Engineer: How does a small protein grip a helical surface where hydrophobic patches lie among charged side chains? That is the problem posed by our target, a DUF2258 domain-containing protein from Thermoproteota.

Target sequence: MPTLNTGLIIAGAYADKARRVLMAQVKGQVDTQEAIRAVGELNKMLFEVLVNEIKADKGDVVRIVIDYDIKDGQIKWNFDTLRLEFFKRVPDEEVNKKVRDALARALGS

Starting minibinder, 77 residues: GLETYTFTLPDERDNSDIVITVVLDEDGDIVRVKARRRRRPGKKPRDSPAVWARRILEFLRWNYPKVPDENIEVEAN

This is the structural model for those sequences.
């Protein structure tokens, strides 16, 4: 059973990455119309998960993994296998406060 | 050249379908997208045209993040 795996990506790019990965993987096995339809289907589900449920910010990081089959030139998603690794970005203000504090100590205040 | 593809996704919340047309450039990047609402026979759309358009525009912006706003089109009824 083939698997779509985006690797770790910026959440705002999830749909474009899923499309590029799927189209490369299924080249020559389905026509382009079917690949575009199938990734549209997946990306609508991912929108519900990432945007509506998780409420991801576009700068967060995600990995998306899902299995699928190709039957009679058609892509069949196995949504029961959908898994995400999700990483929430620490706010820049919080991070950079620590940077300023560390620099103050190192530079002798 | 440019390639154009049209496909349909269900909008179960609205009792309608989303008919999506995308235009790909020669590198396979999507450069234009249009979505229109298609009523299902015997069903009544739940959302007003304005509410539907807002929901679908948000979806399209996430789904096609490299397409500039002037190349995104949403058509409700």
């Amino acid at each position: 059973m083939p698997t779509l795996n985006t690797g770790l990506i910026i959440a705002g790019a999830y749909a474009d990455k899923a499309r590029r990965v799927l189209m490369a993987q299924v080249k020559g096995q389905v026509d382009t119309q079917e690949a575009i339809r199938a990734v549209g289907e997946l990306n609508k589900m991912l929108f519900e998960v990432l945007v509506n449920e998780i409420k991801a910010d576009k700068g967060d990081v995600v990995r998306i993994v899902i299995d699928y089959d190709i039957k009679d030139g058609q892509i069949k998603w196995n949504f029961d296998t959908l898994r995400l690794e999700f990483f929430k970005r620490v706010p820049d203000e919080e991070v950079n406060k620590k940077v300023r504090d560390a620099l103050a100590r190192a530079l002798g205040s | 050249g440019l390639e154009t593809y049209t496909f349909t996704l269900p909008d179960e919340r609205d009792n309608s379908d989303i008919v999506i047309t995308v235009v790909l450039d020669e590198d396979g990047d999507i450069v234009r997208v249009k979505a229109r609402r298609r009523r299902r026979p015997g069903k009544k759309p739940r959302d007003s045209p304005a509410v539907w358009a807002r929901r679908i525009l948000e979806f399209l912006r996430w789904n096609y993040p490299k397409v500039p706003d002037e190349n995104i089109e949403v058509e409700a009824n």

Analyst: Every structure and effect here is predicted, and none rests on measured binding. The binder's first strand lays Tyr5, Phe7 and Leu9 along the target from Thr32 to Lys44, while its helix brings Phe59 and Trp62 against target Phe47. Each mutant is built on and compared with the reference, the best design so far.

Engineer: What does Arg61Lys do in the binder's helix?

Analyst: The modelled interface is about as good, so the reference stays. Arginine only grazes target Lys58, and lysine keeps the charge without any lasting contact.

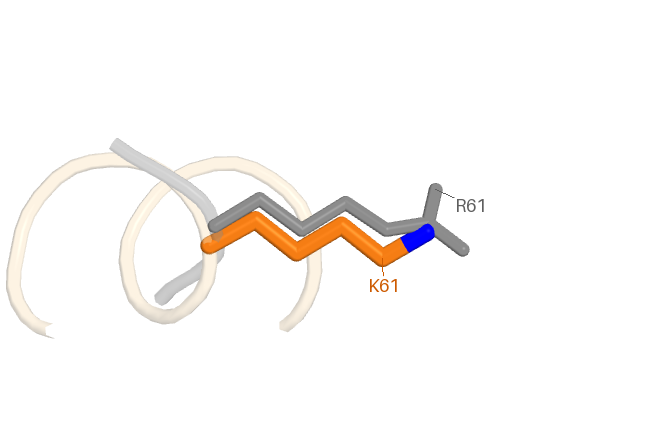
Arg61Lys, with no target residue near enough to draw; close-ups show old side chains gray, new ones orange and target residues blue. The close-ups each come from a single predicted structure, whose polar contacts are dashed; only those that persist from model to model count as bonds in the text.

Engineer: And Phe7Trp with Glu58Asp, in the helix?

Analyst: That mutant is predicted to bind worse and is dropped. Tryptophan covers target Ile36, Arg37 and Gly40 as phenylalanine does, while the shorter aspartate nearly loses target Phe47. Either the added bulk or the lost reach could be responsible.

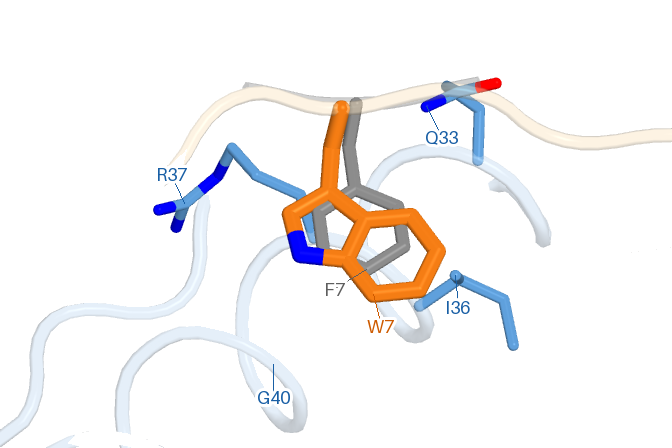
Phe7Trp with target Gln33, Ile36, Arg37 and Gly40.

Engineer: What about Tyr5Gly with Leu9Phe?

Analyst: The modelled interface deteriorates sharply. Tyr5 rests on target Thr32, Gln33 and Ile36, whereas glycine just brushes Gln33, and the backbone hydrogen bond to Gln33 shifts from binder Thr6 to Thr4. Phe9 keeps leucine's partners, target Gly40, Glu41 and Lys44. I suspect the missing ring, though the changes are not separated.

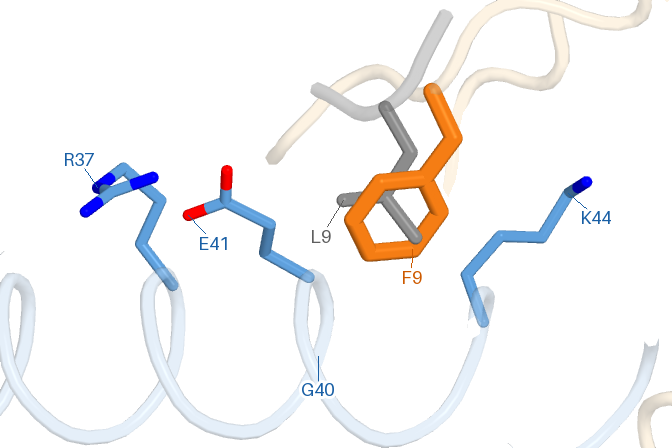
Leu9Phe with target Arg37, Gly40, Glu41 and Lys44.

Engineer: How do Pro10Val, on the first strand, and Pro65Lys, in a loop, fare?

Analyst: The calculation has no preference, and neither is kept. Val10 preserves the backbone hydrogen bond to target Lys44. Lys65 settles against target Gly12 and Ala13, where proline only skims Gly12, without evident benefit.

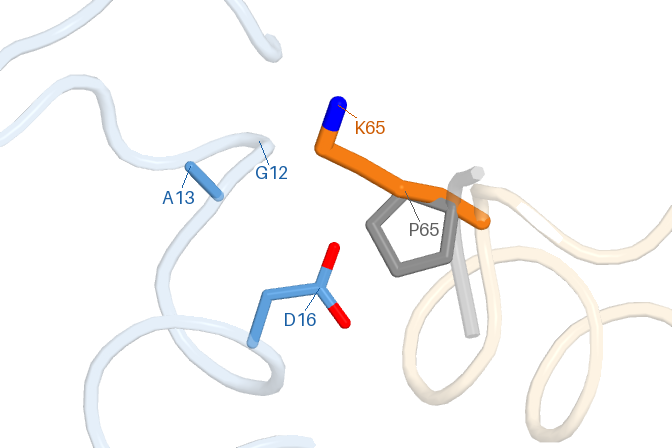
Pro65Lys with target Gly12, Ala13 and Asp16.

Engineer: And Pro10Trp with Pro65Thr?

Analyst: Predicted binding is essentially unchanged, so the reference stands. Thr65 skims target Gly12, and Trp10 still bonds to target Lys44. That bond uses the backbone, which may explain why such different side chains are tolerated.

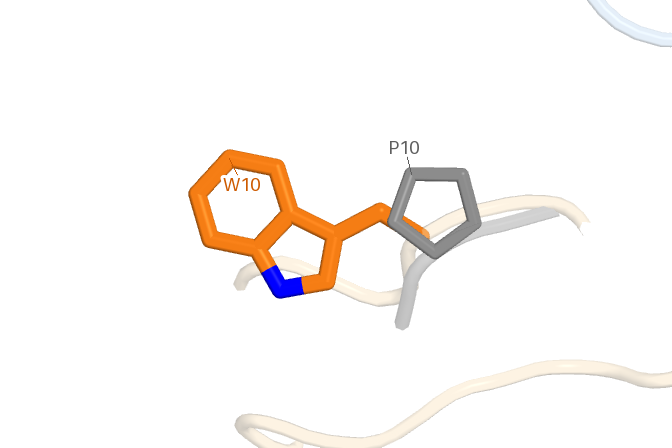
Pro10Trp, with no target residue within drawing range.

Engineer: What happens with Tyr5Glu?

Analyst: It is strongly disfavored by the calculation. Glutamate retains target Gln33 and Ile36 but loses Thr32, and binder Phe7 slips off target Gly40. A flexible, charged side chain seems a poor substitute for a broad ring over isoleucine.

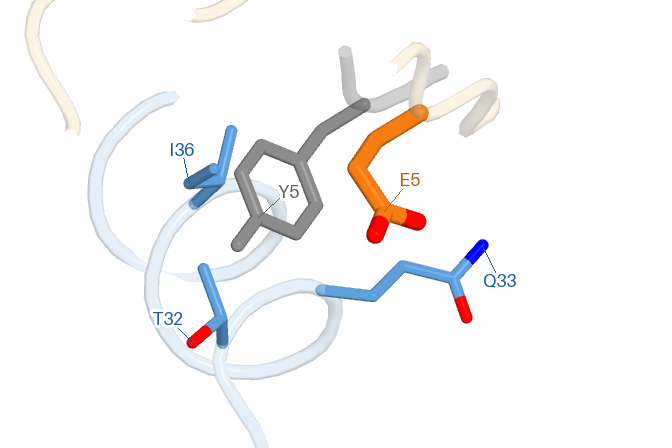
Tyr5Glu with target Thr32, Gln33 and Ile36.

Engineer: How about Tyr5Gln with Phe59Trp?

Analyst: This pair is predicted to bind far worse. The same contacts with target Thr32 and Gly40 disappear, although binder Lys66 gains packing on target Asp16. Trp59 keeps phenylalanine's partners, target Lys44 and Phe47, and its own effect cannot be separated.

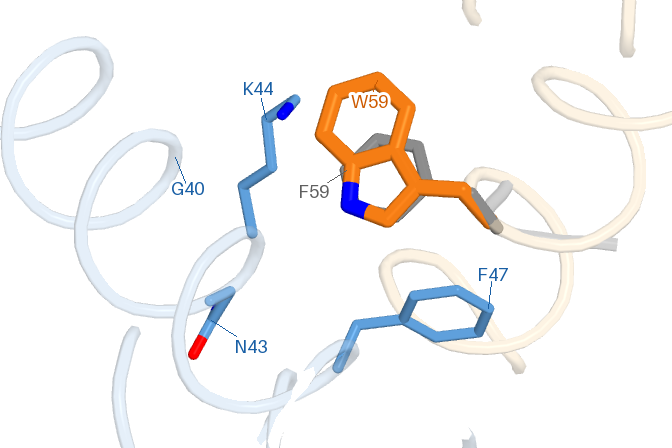
Phe59Trp with target Gly40, Asn43, Lys44 and Phe47.

Engineer: What does Ala53Lys do in the helix?

Analyst: The modelled interface improves, and this mutant becomes the reference. Neither residue holds a steady contact with the target, so the contacts offer no explanation.

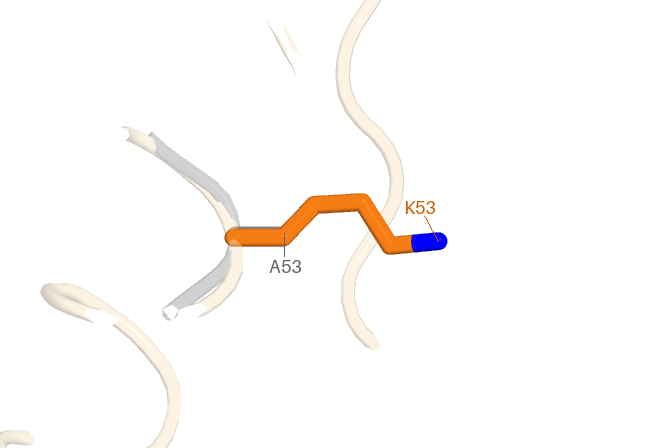
Ala53Lys, with no target residue close enough to show.

Engineer: And Leu24Met, on the second strand?

Analyst: The calculation favors it, so it joins Lys53 in the reference. Leucine lies against target Ile36, while methionine meets target Met23 instead. A longer, flexible hydrophobic chain may fit this space more easily.

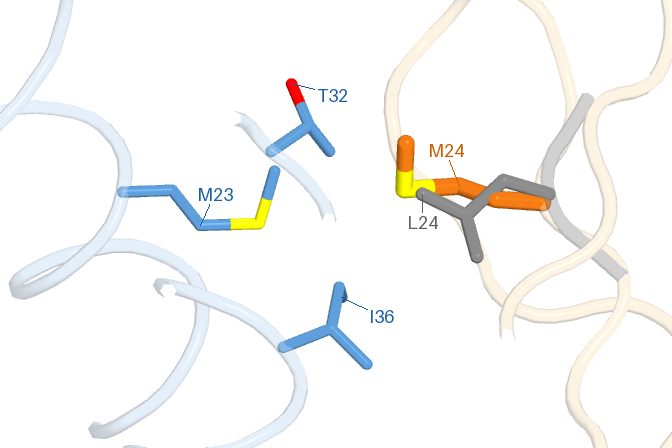
Leu24Met with target Met23, Thr32 and Ile36.

Engineer: What of Ile18Val, on that strand, with Asp27Glu in a loop?

Analyst: The mutant is predicted to bind about equally well and is not retained. Valine gives up a faint touch on target Lys44, and either acid only grazes target Arg20. Both positions look peripheral.

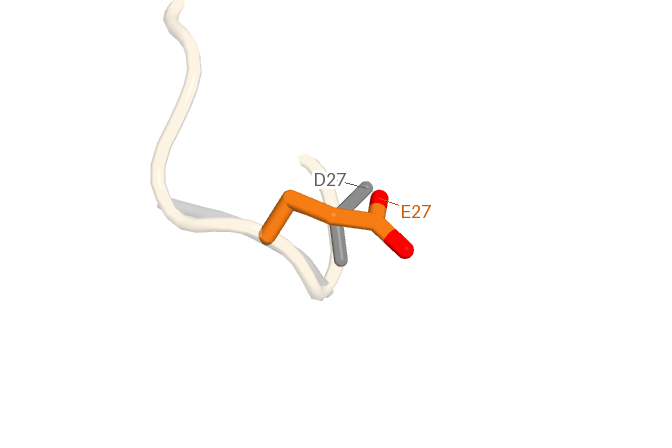
Asp27Glu, with no target residue near enough to draw.

Engineer: How does Phe7Tyr do with Val22Glu, on the second strand?

Analyst: It is predicted to bind better, and both changes enter the reference. Tyr7 keeps target Ile36, Arg37 and Gly40, and Glu22, like valine, only brushes Ile36. Elsewhere, binder Asn63 gains packing on target Tyr14 and a hydrogen bond to the backbone of target Asn43. Binder Met24 returns from Met23 to Ile36, and Leu9 leaves target Glu41. The binder may be settling differently, but neither change can take sole credit.

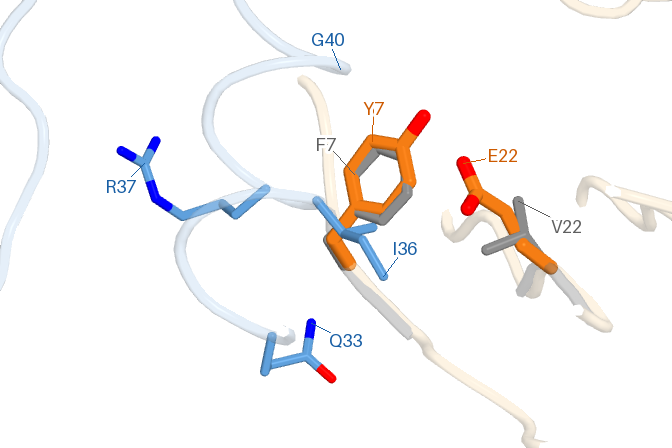
Phe7Tyr and Val22Glu with target Gln33, Ile36, Arg37 and Gly40.

Engineer: And Tyr7Ser?

Analyst: The modelled interface deteriorates greatly. Serine only skims target Gln33, Ile36 and Arg37, and binder Asn63 loses both its new contacts. A hydroxyl alone evidently cannot replace a ring covering the exposed surface beside target Gly40.

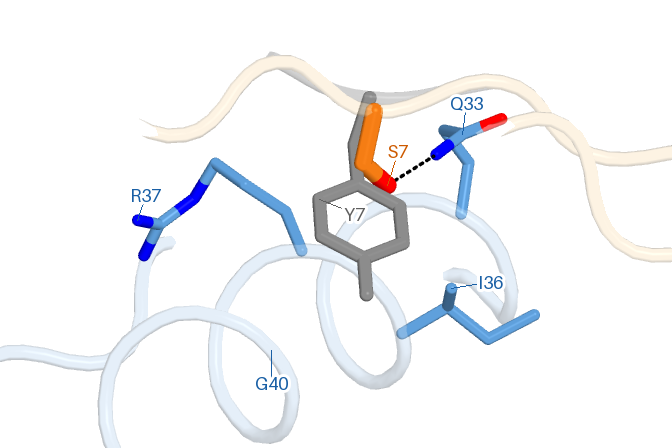
Tyr7Ser with target Gln33, Ile36, Arg37 and Gly40.

Engineer: What does Arg61Lys do on this reference?

Analyst: It is neither favored nor disfavored by the calculation, so arginine stays. Both side chains merely brush target Lys58, consistent with a minor role.

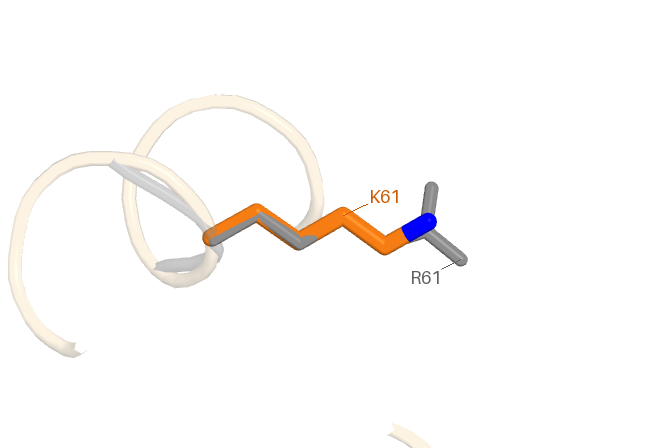
Arg61Lys, with no target residue in drawing range.

Engineer: What about Tyr5Gln alone?

Analyst: Predicted binding is far worse. Of tyrosine's three partners, glutamine keeps only target Ile36. Binder Met24 loses Ile36, Gly28 its backbone hydrogen bond to target Arg19, and Asp29 its salt bridge with target Arg20. A salt bridge from binder Glu22 to Arg19 and a hydrogen bond from Asn63 to target Asn43 do not compensate. Glutamine is neutral, so the likely problem at position 5 is losing the ring, more than adding charge.

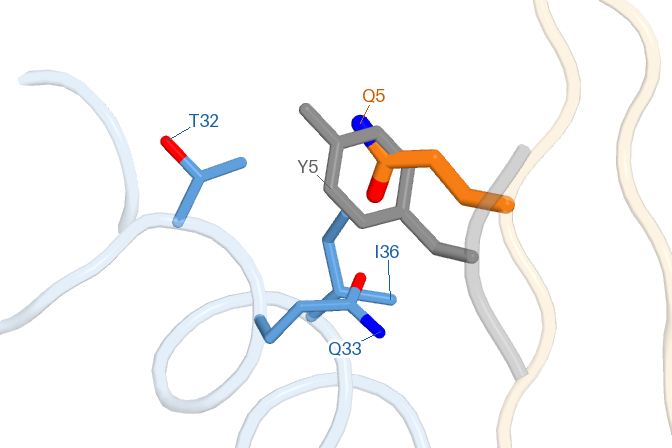
Tyr5Gln with target Thr32, Gln33 and Ile36.

Engineer: And Leu9Glu?

Analyst: The calculation disfavors it. Glutamate stays against target Lys44 and hydrogen bonds to the backbone of Glu41, but gives up leucine's cover of Gly40. Nonpolar packing appears to be worth more here than a polar bond.

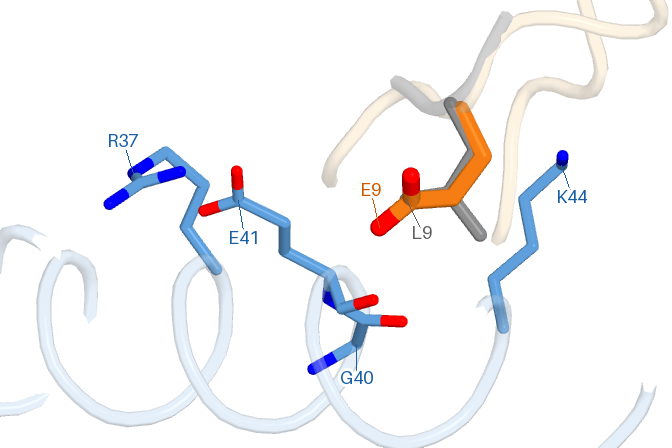
Leu9Glu with target Arg37, Gly40, Glu41 and Lys44.

Engineer: How do Tyr5His and Tyr7Arg fare together?

Analyst: They are heavily disfavored by the calculation. The binder has no reliable placement, so new contacts cannot be described. Both tyrosines pack on target Ile36 in the reference, and replacing them together plausibly removes an anchor.

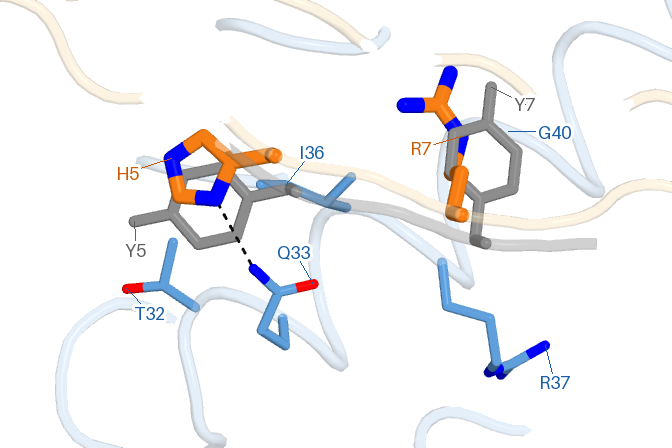
Tyr5His and Tyr7Arg with target Thr32, Gln33, Ile36, Arg37 and Gly40.

Engineer: What about Asn71Asp, in a loop?

Analyst: The modelled interface holds level, and the reference stays. Neither residue makes lasting contact with the target, so the added charge probably matters little.

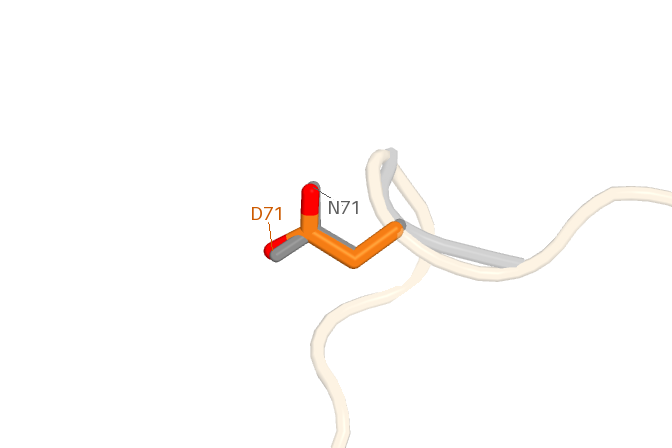
Asn71Asp, with no target residue close enough to show.

Engineer: And Tyr7Phe with Ile30Val, in a loop?

Analyst: Predicted binding hardly moves, so neither is adopted. Phe7 keeps tyrosine's partners. Val30 only grazes target Arg19, on which isoleucine packs, while binder Glu22 forms a salt bridge with that arginine. The hydroxyl at position 7 looks dispensable, although compensation is possible.

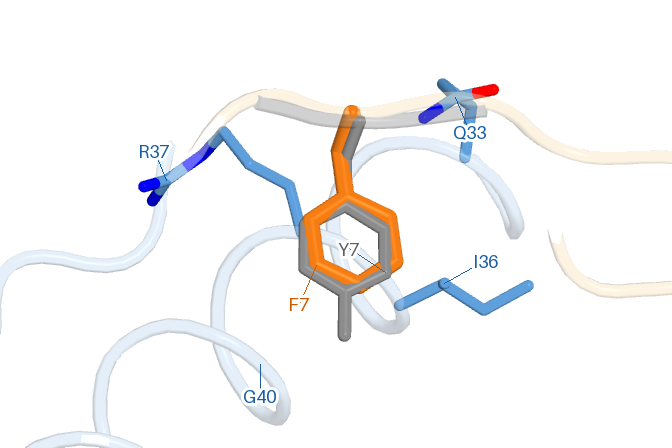
Tyr7Phe with target Gln33, Ile36, Arg37 and Gly40.

Engineer: What do Asn63Tyr, in the helix, and Lys66Phe, in the following loop, do?

Analyst: The mutant is predicted to bind much worse. Tyr63 packs on target Ala15, Gly40 and Asn43 and bonds to the Gly40 backbone, but loses asparagine's hydrogen bonds to Tyr14 and the Asn43 backbone. Phe66 trades a salt bridge with target Asp16 for packing, while removing a like charge near target Arg20. Binder Trp62 and Pro65 also gain packing. This patch seems to need its polar partners, though either change could dominate.

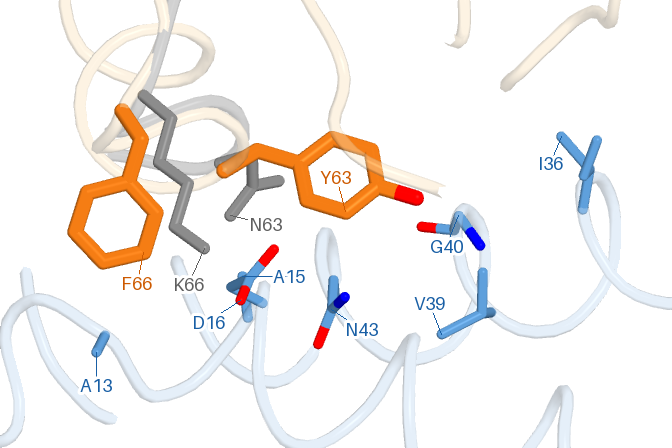
Asn63Tyr and Lys66Phe with target Ala13, Ala15, Asp16, Ile36, Val39, Gly40 and Asn43.

Engineer: Which design is best overall?

Analyst: The one carrying Phe7Tyr, Val22Glu, Leu24Met and Ala53Lys. It is predicted to bind far better than the start, with a confidently modelled interface.

Final sequence: GLETYTYTLPDERDNSDIVITEVMDEDGDIVRVKARRRRRPGKKPRDSPAVWKRRILEFLRWNYPKVPDENIEVEAN

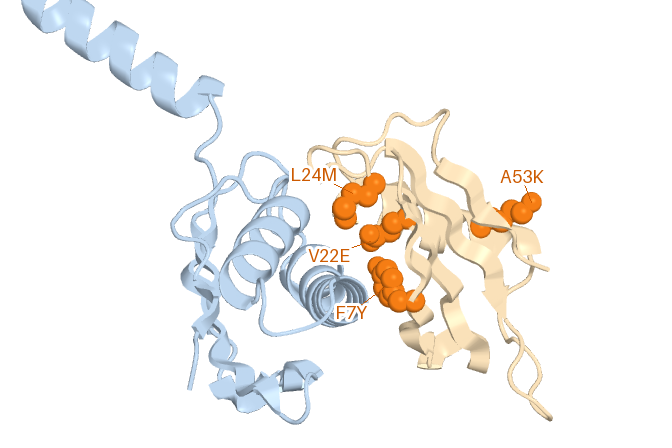
The final complex, with the target pale blue, the binder pale orange and side chains that differ from the start as orange spheres.

Engineer: So what does this target want from a binder?

Analyst: The predictions favor tyrosine at binder position 5, over target Thr32, Gln33 and Ile36, and tyrosine or phenylalanine at 7, over Ile36, Arg37 and Gly40. They favor leucine over glutamate at 9, methionine over leucine at 24 and, for reasons unseen, lysine at 53.

Binder Glu58, Phe59 and Trp62 surround target Phe47, though none is tested alone. Beside them, the calculation prefers the polar pair Asn63 and Lys66, which bond to target Tyr14, Asn43 and Asp16. Positions 10, 61, 65 and 71 tolerate the changes tried. The predictions warn against giving up the rings at 5 and 7, putting an acid at 9, or making 63 and 66 both aromatic.